A tyrosine in a loop between helices marks one edge of the site on the DUF732 domain-containing protein of Mycobacteroides abscessus. The rest is mostly helical, with methionines among polar and charged side chains. Our binder is a 90-residue minibinder. Every structure and binding verdict here is computed, and none is measured.

The target: MIRSITAAVVLALAFSPKAFADALDDQFVEHLRSVGIKVADSHMLVGNTAKTVCQMSQMGYGRAILVGAVQQDYPEYSDQTAGRFVSVAINNYCPS

The starting design, our first running best: MIMASYEIKDNKLSYELVAGDYRLKGETPVKDPDLPPEEVAEIIEKKGAKFYKRMKMKDKDPSKKNHEPKLDEKNGVLFMSQAYLEKLAQ

The binder's M1 lies against the target's T52, A69, Q72 and D73, and its strands meet the target's M56, M59, Y61 and I65. Each step edits the running best, always on the binder's side.

Is the D21→W/P69→Q variant worse at binding than the running best? Yes, it is predicted to be far worse, with no reliable placement on the target. The loop residue D21 forms a salt bridge with the target's K51, which an uncharged indole cannot replace. The binder's P69 only grazes the target's Q72, but removing a proline may loosen its loop, so either edit could be responsible.

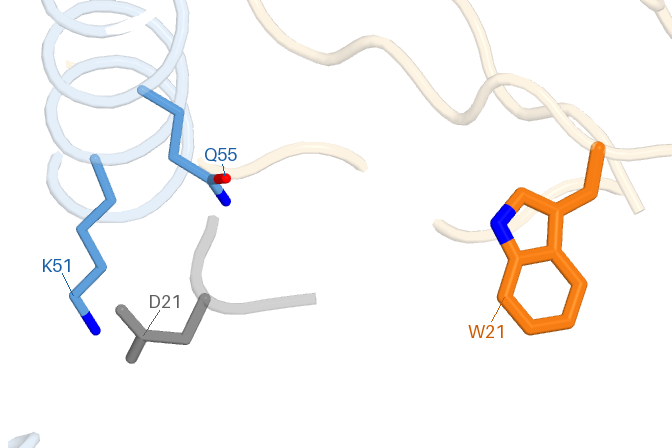
D21→W laid onto the earlier pose, with the old side chain gray, the new one orange and the target's K51 and Q55 blue. The close-ups each come from a single predicted structure, whose polar contacts are dashed; a bond that most other predictions lack is treated as absent in the text.

Would you call M1→H/G20→H/M57→S affinity-enhancing, affinity-reducing or neutral? Affinity-reducing, says the prediction. In these loops, H1 adds a hydrogen bond to the target's D73 but drops the backbone bond to T52, while H20 keeps its backbone bonds and reaches the target's N48 and K51. Serine gives up M57's contact with the target's L45 and N48, a loss the new contacts may not repay.

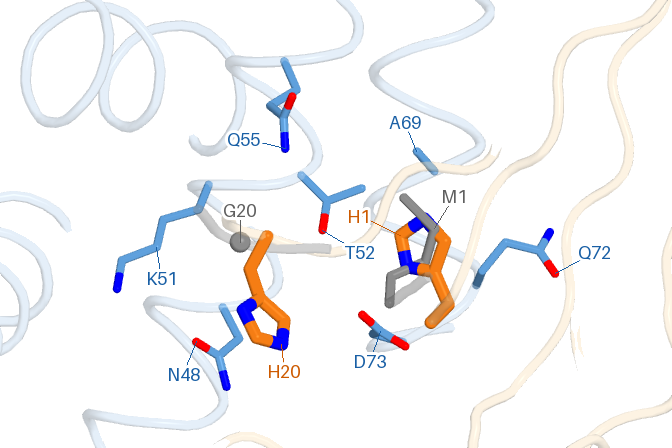
M1→H and G20→H beside the target's N48, K51, T52, Q55, A69, Q72 and D73.

How would you characterise the outcome of N75→S/F79→W? Predicted binding is severely impaired, and the complex becomes uncertain. The binder's loop residue N75 touches the target's I65, and F79, on the fifth strand, nestles against the target's I65, A69 and Q72. Tryptophan may be too bulky there, though serine also shortens the reach toward I65.

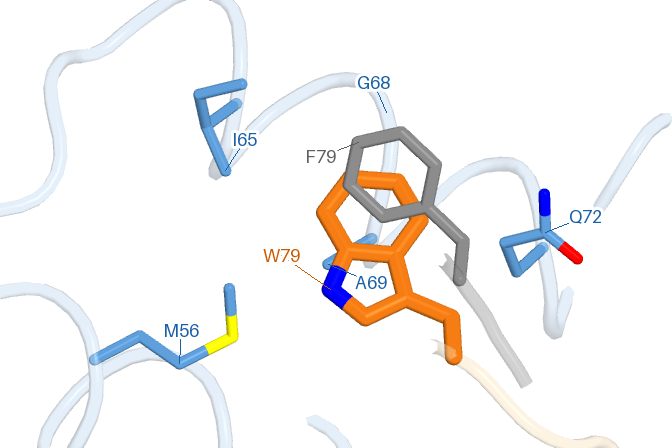
F79→W among the target's M56, I65, G68, A69 and Q72.

Might D21→E/K70→R be expected to bind more poorly? No, it should bind better, and it becomes the running best. Glutamate preserves the salt bridge to the target's K51. On the fourth strand, K70 only brushes the target's Q72, whereas arginine hydrogen-bonds to the backbone of the target's G68. The binder's G20 also gains a backbone bond to the target's N48. These bonds plausibly help, but we cannot divide the credit between the edits.

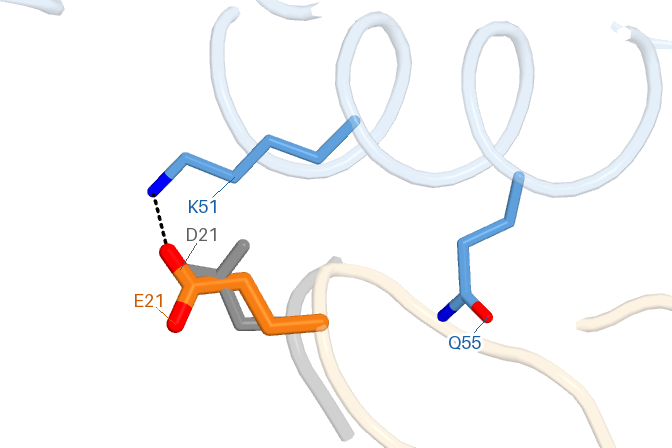
D21→E near the target's K51 and Q55.

Does R23→L/R70→M leave affinity intact? No, predicted affinity drops steeply, and no dependable binding mode emerges. R23, on the third strand, hydrogen-bonds to the target's Q55 and leans on its M59, while R70 bonds to the target's G68. Neither hydrophobic replacement can donate a side-chain hydrogen bond, which may explain the loss.

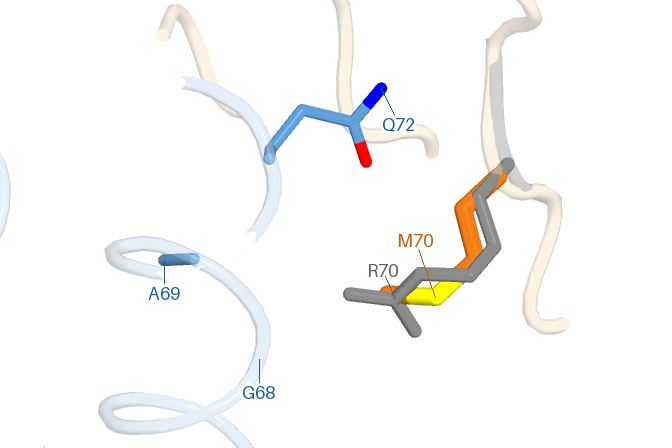
R70→M laid onto the earlier pose, by the target's G68, A69 and Q72.

Could A19→G/M57→K cost the binder some of its grip? Yes, a great deal in the model, which cannot place it with confidence. A19 only skims the target's N48, T52 and Q55, but glycine may destabilise the binder's second strand. Lysine puts a charge where M57 rests against the target's hydrophobic L45.

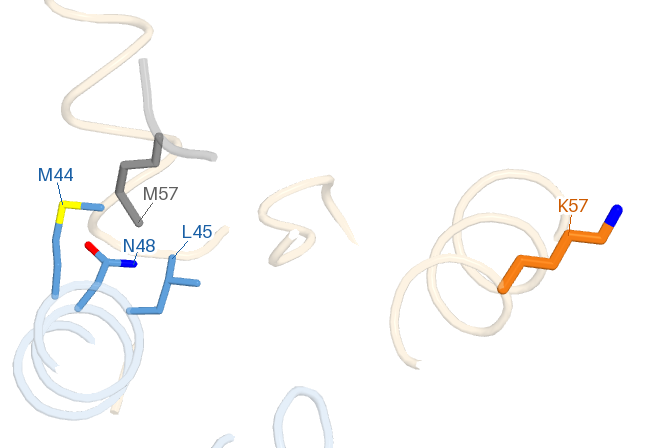
M57→K laid onto the earlier pose, by the target's M44, L45 and N48.

Is M55→Q/F79→R worse than the running best? Yes, far worse by prediction, with the docking left in doubt. The binder's loop residue M55 hardly meets the target's N48. The likelier trouble is swapping F79's ring for a charged group beside the target's nonpolar I65 and A69.

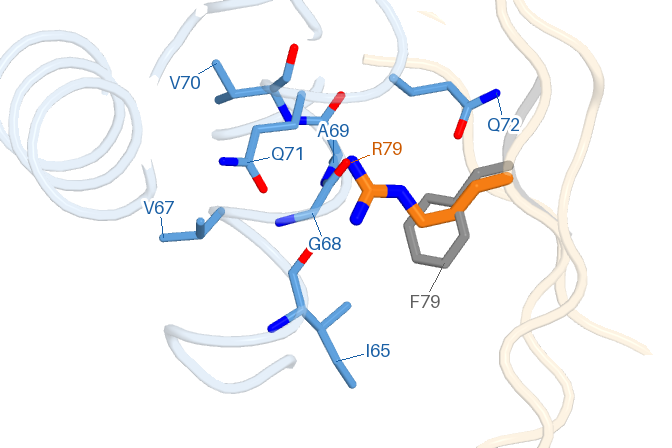
F79→R laid onto the earlier pose, with the target's I65, A69, Q72 and their neighbours.

Where does M57→P/M80→L belong: enhancing, reducing or neutral? It strongly reduces predicted affinity and yields no trustworthy complex. Proline constrains the loop and lacks methionine's reach toward the target's L45 and N48. M80, on the binder's fifth strand, makes only glancing contact with the target's Q72, although it could matter to the fold.

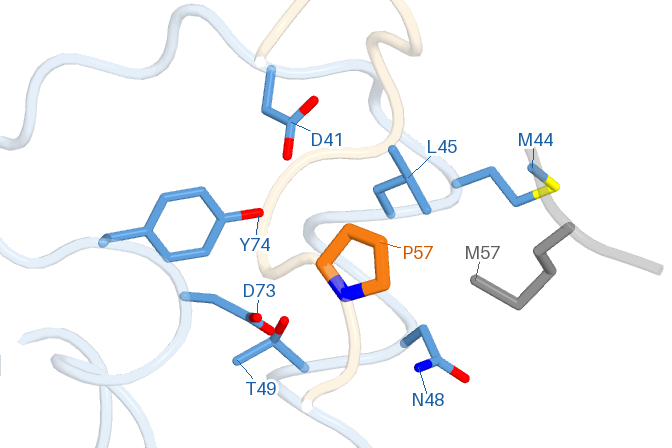
M57→P laid onto the earlier pose, near the target's M44, L45, N48 and surrounding residues.

What becomes of binding with E21→D/S81→G? It improves in the prediction, and we carry both edits forward. The restored aspartate keeps the salt bridge to the target's K51, while glycine largely gives up the loop contact between S81 and the target's Q72. The binder's M1 shifts its packing from the target's T52 to M56, and R70 loses its bond to the target's G68. These contacts do not readily explain the gain. Notice that each acid at position 21 has now appeared in an improvement.

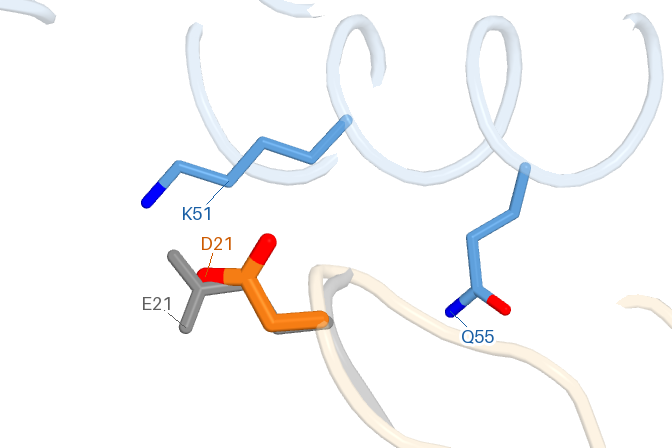
E21→D near the target's K51 and Q55.

Should we expect D21→S/N75→W/M80→F to bind more poorly? Yes, much poorer binding is expected. W75 settles against the target's Y61 and I65, where asparagine now scarcely reaches I65, and F80 stays as marginal as methionine. But serine forfeits the salt bridge to the target's K51, and the binder's M1 and G20 lose backbone bonds to the target's T52 and N48, respectively. Added packing, and even renewed hydrogen bonding by R70, apparently fail to compensate.

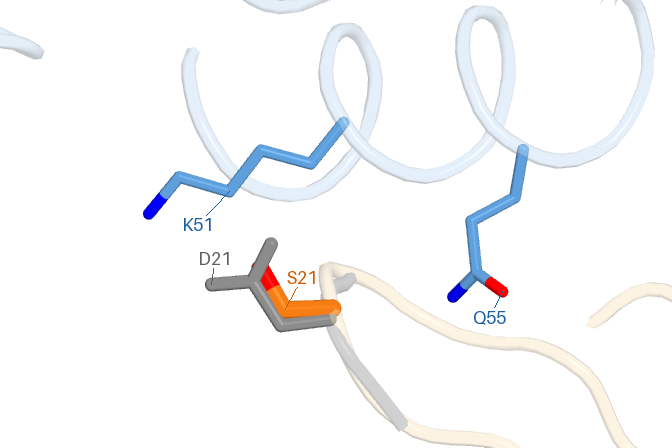
D21→S near the target's K51 and Q55.

Does affinity survive M1→T/F79→L? No, the computed affinity falls sharply, and the arrangement is unresolved. M1 spans the target's M56, A69, Q72 and D73, and F79 now meets the target's M56, I65 and Q72. Both replacements are smaller and may leave this shared patch underfilled.

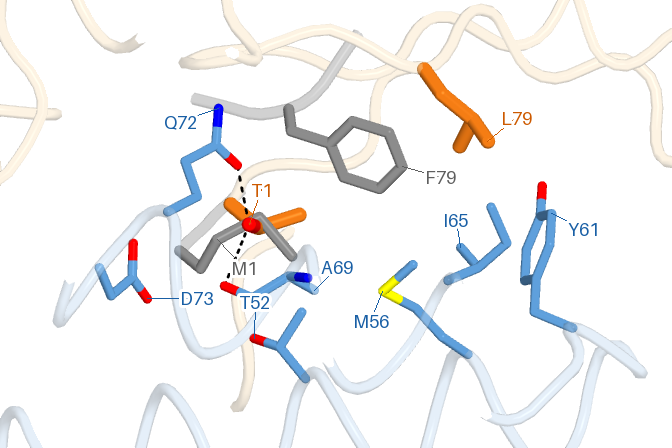
M1→T and F79→L among the target's T52, M56, Y61, I65, A69, Q72 and D73.

Could M55→L/M57→D loosen the grip? Yes, the predicted grip weakens greatly, leaving no credible pose. Leucine is a mild change at a position that only brushes the target's N48. Aspartate, short and charged, seems a poor substitute for M57, which now lies along the target's M44, L45 and N48.

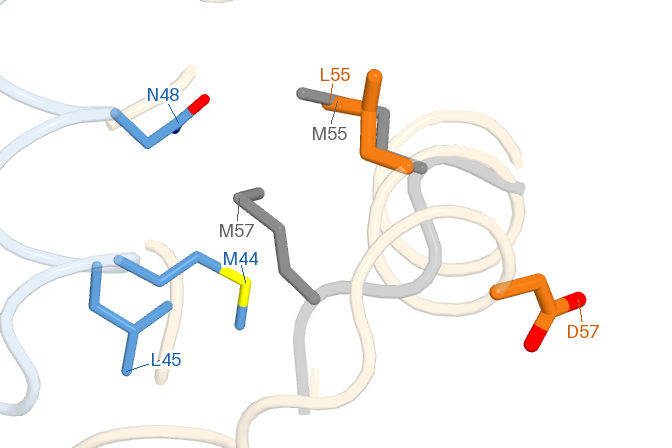
M55→L and M57→D laid onto the earlier pose, by the target's M44, L45 and N48.

Is K64→Y/M80→F a worse binder than the running best? Yes, it is modelled as far worse. The binder's loop residue K64 forms a salt bridge with the target's D41, whereas tyrosine finds no lasting partner, and F80 loses even methionine's faint touch on the target's Q72. The pose shifts, pulling the binder's M3 and V18 off the target's Y61 and M59, respectively. Perhaps the salt bridge helps hold it in register.

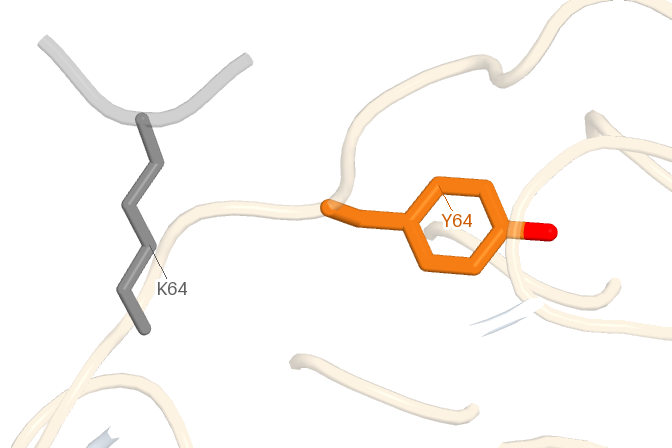
K64→Y, with the old binder laid onto the new pose and no target residue close enough to draw.

Do we class R23→K/K64→E as enhancing, reducing or neutral? Reducing, and heavily so in the prediction. K23 still touches the target's Q55 but lacks arginine's hydrogen bond and its contact with the target's M59, so positive charge alone does not preserve these interactions. E64 loses the salt bridge, as we would expect of an acid offered to the target's acidic D41.

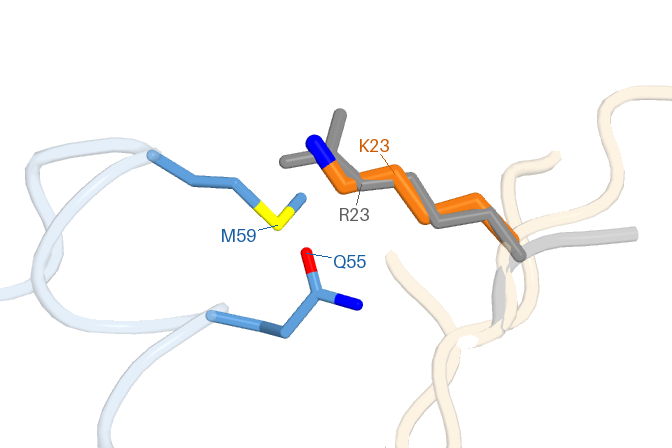
R23→K beside the target's Q55 and M59.

How would you describe binding after F79→D/M80→L? It is badly impaired in the model, which settles on no convincing complex. M80 is peripheral to the interface, so suspicion falls on replacing F79 with a carboxylate, which would be costly to bury against the target's M56 and I65.

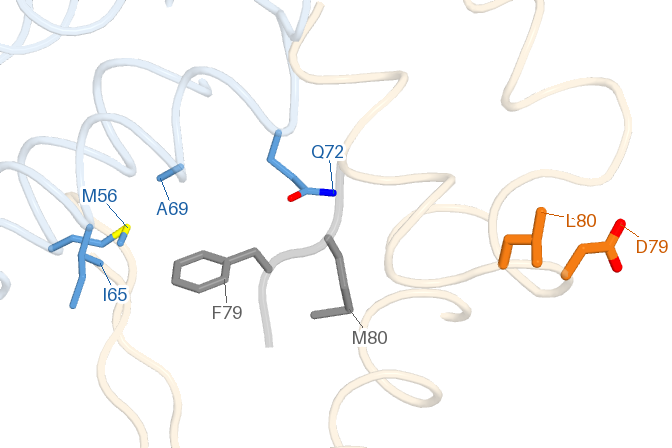
F79→D and M80→L laid onto the earlier pose, by the target's M56, I65, A69 and Q72.

Might A19→F/D21→S bind more poorly? Yes, it should bind far more poorly, and its position on the target is uncertain. Serine again removes the charge that pairs with the target's K51. Phenylalanine may also crowd the target's helix around T52, which A19 only skims.

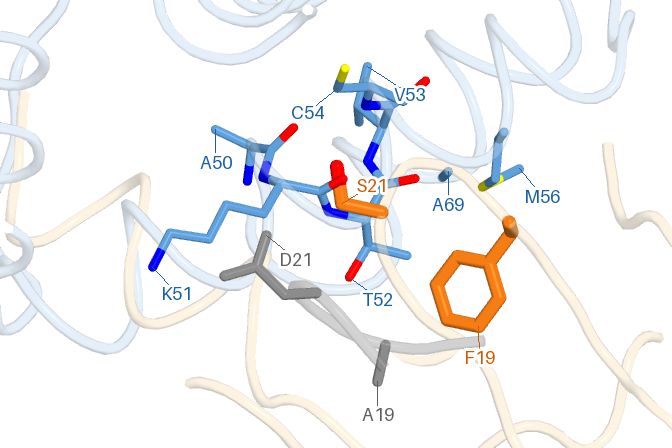
A19→F and D21→S laid onto the earlier pose, with the target's K51, T52, M56 and nearby residues.

Does V30→I/G48→A/Q82→Y leave affinity as it is? No, predicted affinity increases, giving a new running best. Binder positions 30, in a loop, and 48, in the first helix, make no steady target contact before or after, though alanine may stabilise that helix. In the second helix, Q82 hydrogen-bonds to the target's N48, T49, D73 and the backbone of L45. Tyrosine keeps only the N48 bond but lays its ring against L45, and the binder's S5 gains a hydrogen bond to the target's Y61. Covering the leucine may outweigh the lost polar contacts, but no variant isolates that edit.

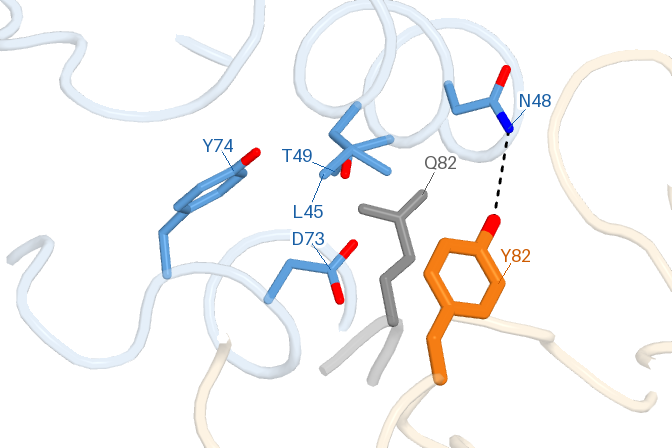
Q82→Y among the target's L45, N48, T49, D73 and Y74.

This design is the best overall, with a confidently modelled interface and far better predicted binding than the start. It carries V30→I, G48→A, K70→R, S81→G and Q82→Y.

Its sequence: MIMASYEIKDNKLSYELVAGDYRLKGETPIKDPDLPPEEVAEIIEKKAAKFYKRMKMKDKDPSKKNHEPRLDEKNGVLFMGYAYLEKLAQ

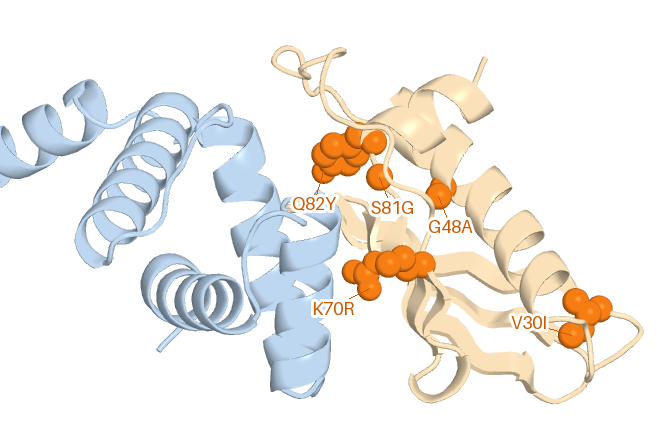
The final complex, target pale blue and binder pale orange, with side chains that differ from the start as orange spheres.

So what does this target want? The predictions favor hydrophobic cover from the binder: M1 and F79 around the target's A69 and Q72, M3 over its M56 and M59, and M57 and Y82 along its M44, L45 and N48. Around these they favor matched polar partners: an acid at binder position 21 for the target's K51, lysine at 64 for its D41, arginine at 23 for its Q55, and arginine at 70 near its G68 and Q72.

They disfavor variants that remove those charges, shorten or charge M57, or replace F79 with anything tried, whether larger, smaller or charged. Every step combines edits, so these preferences remain inferences, firmest where different substitutions at one position point the same way.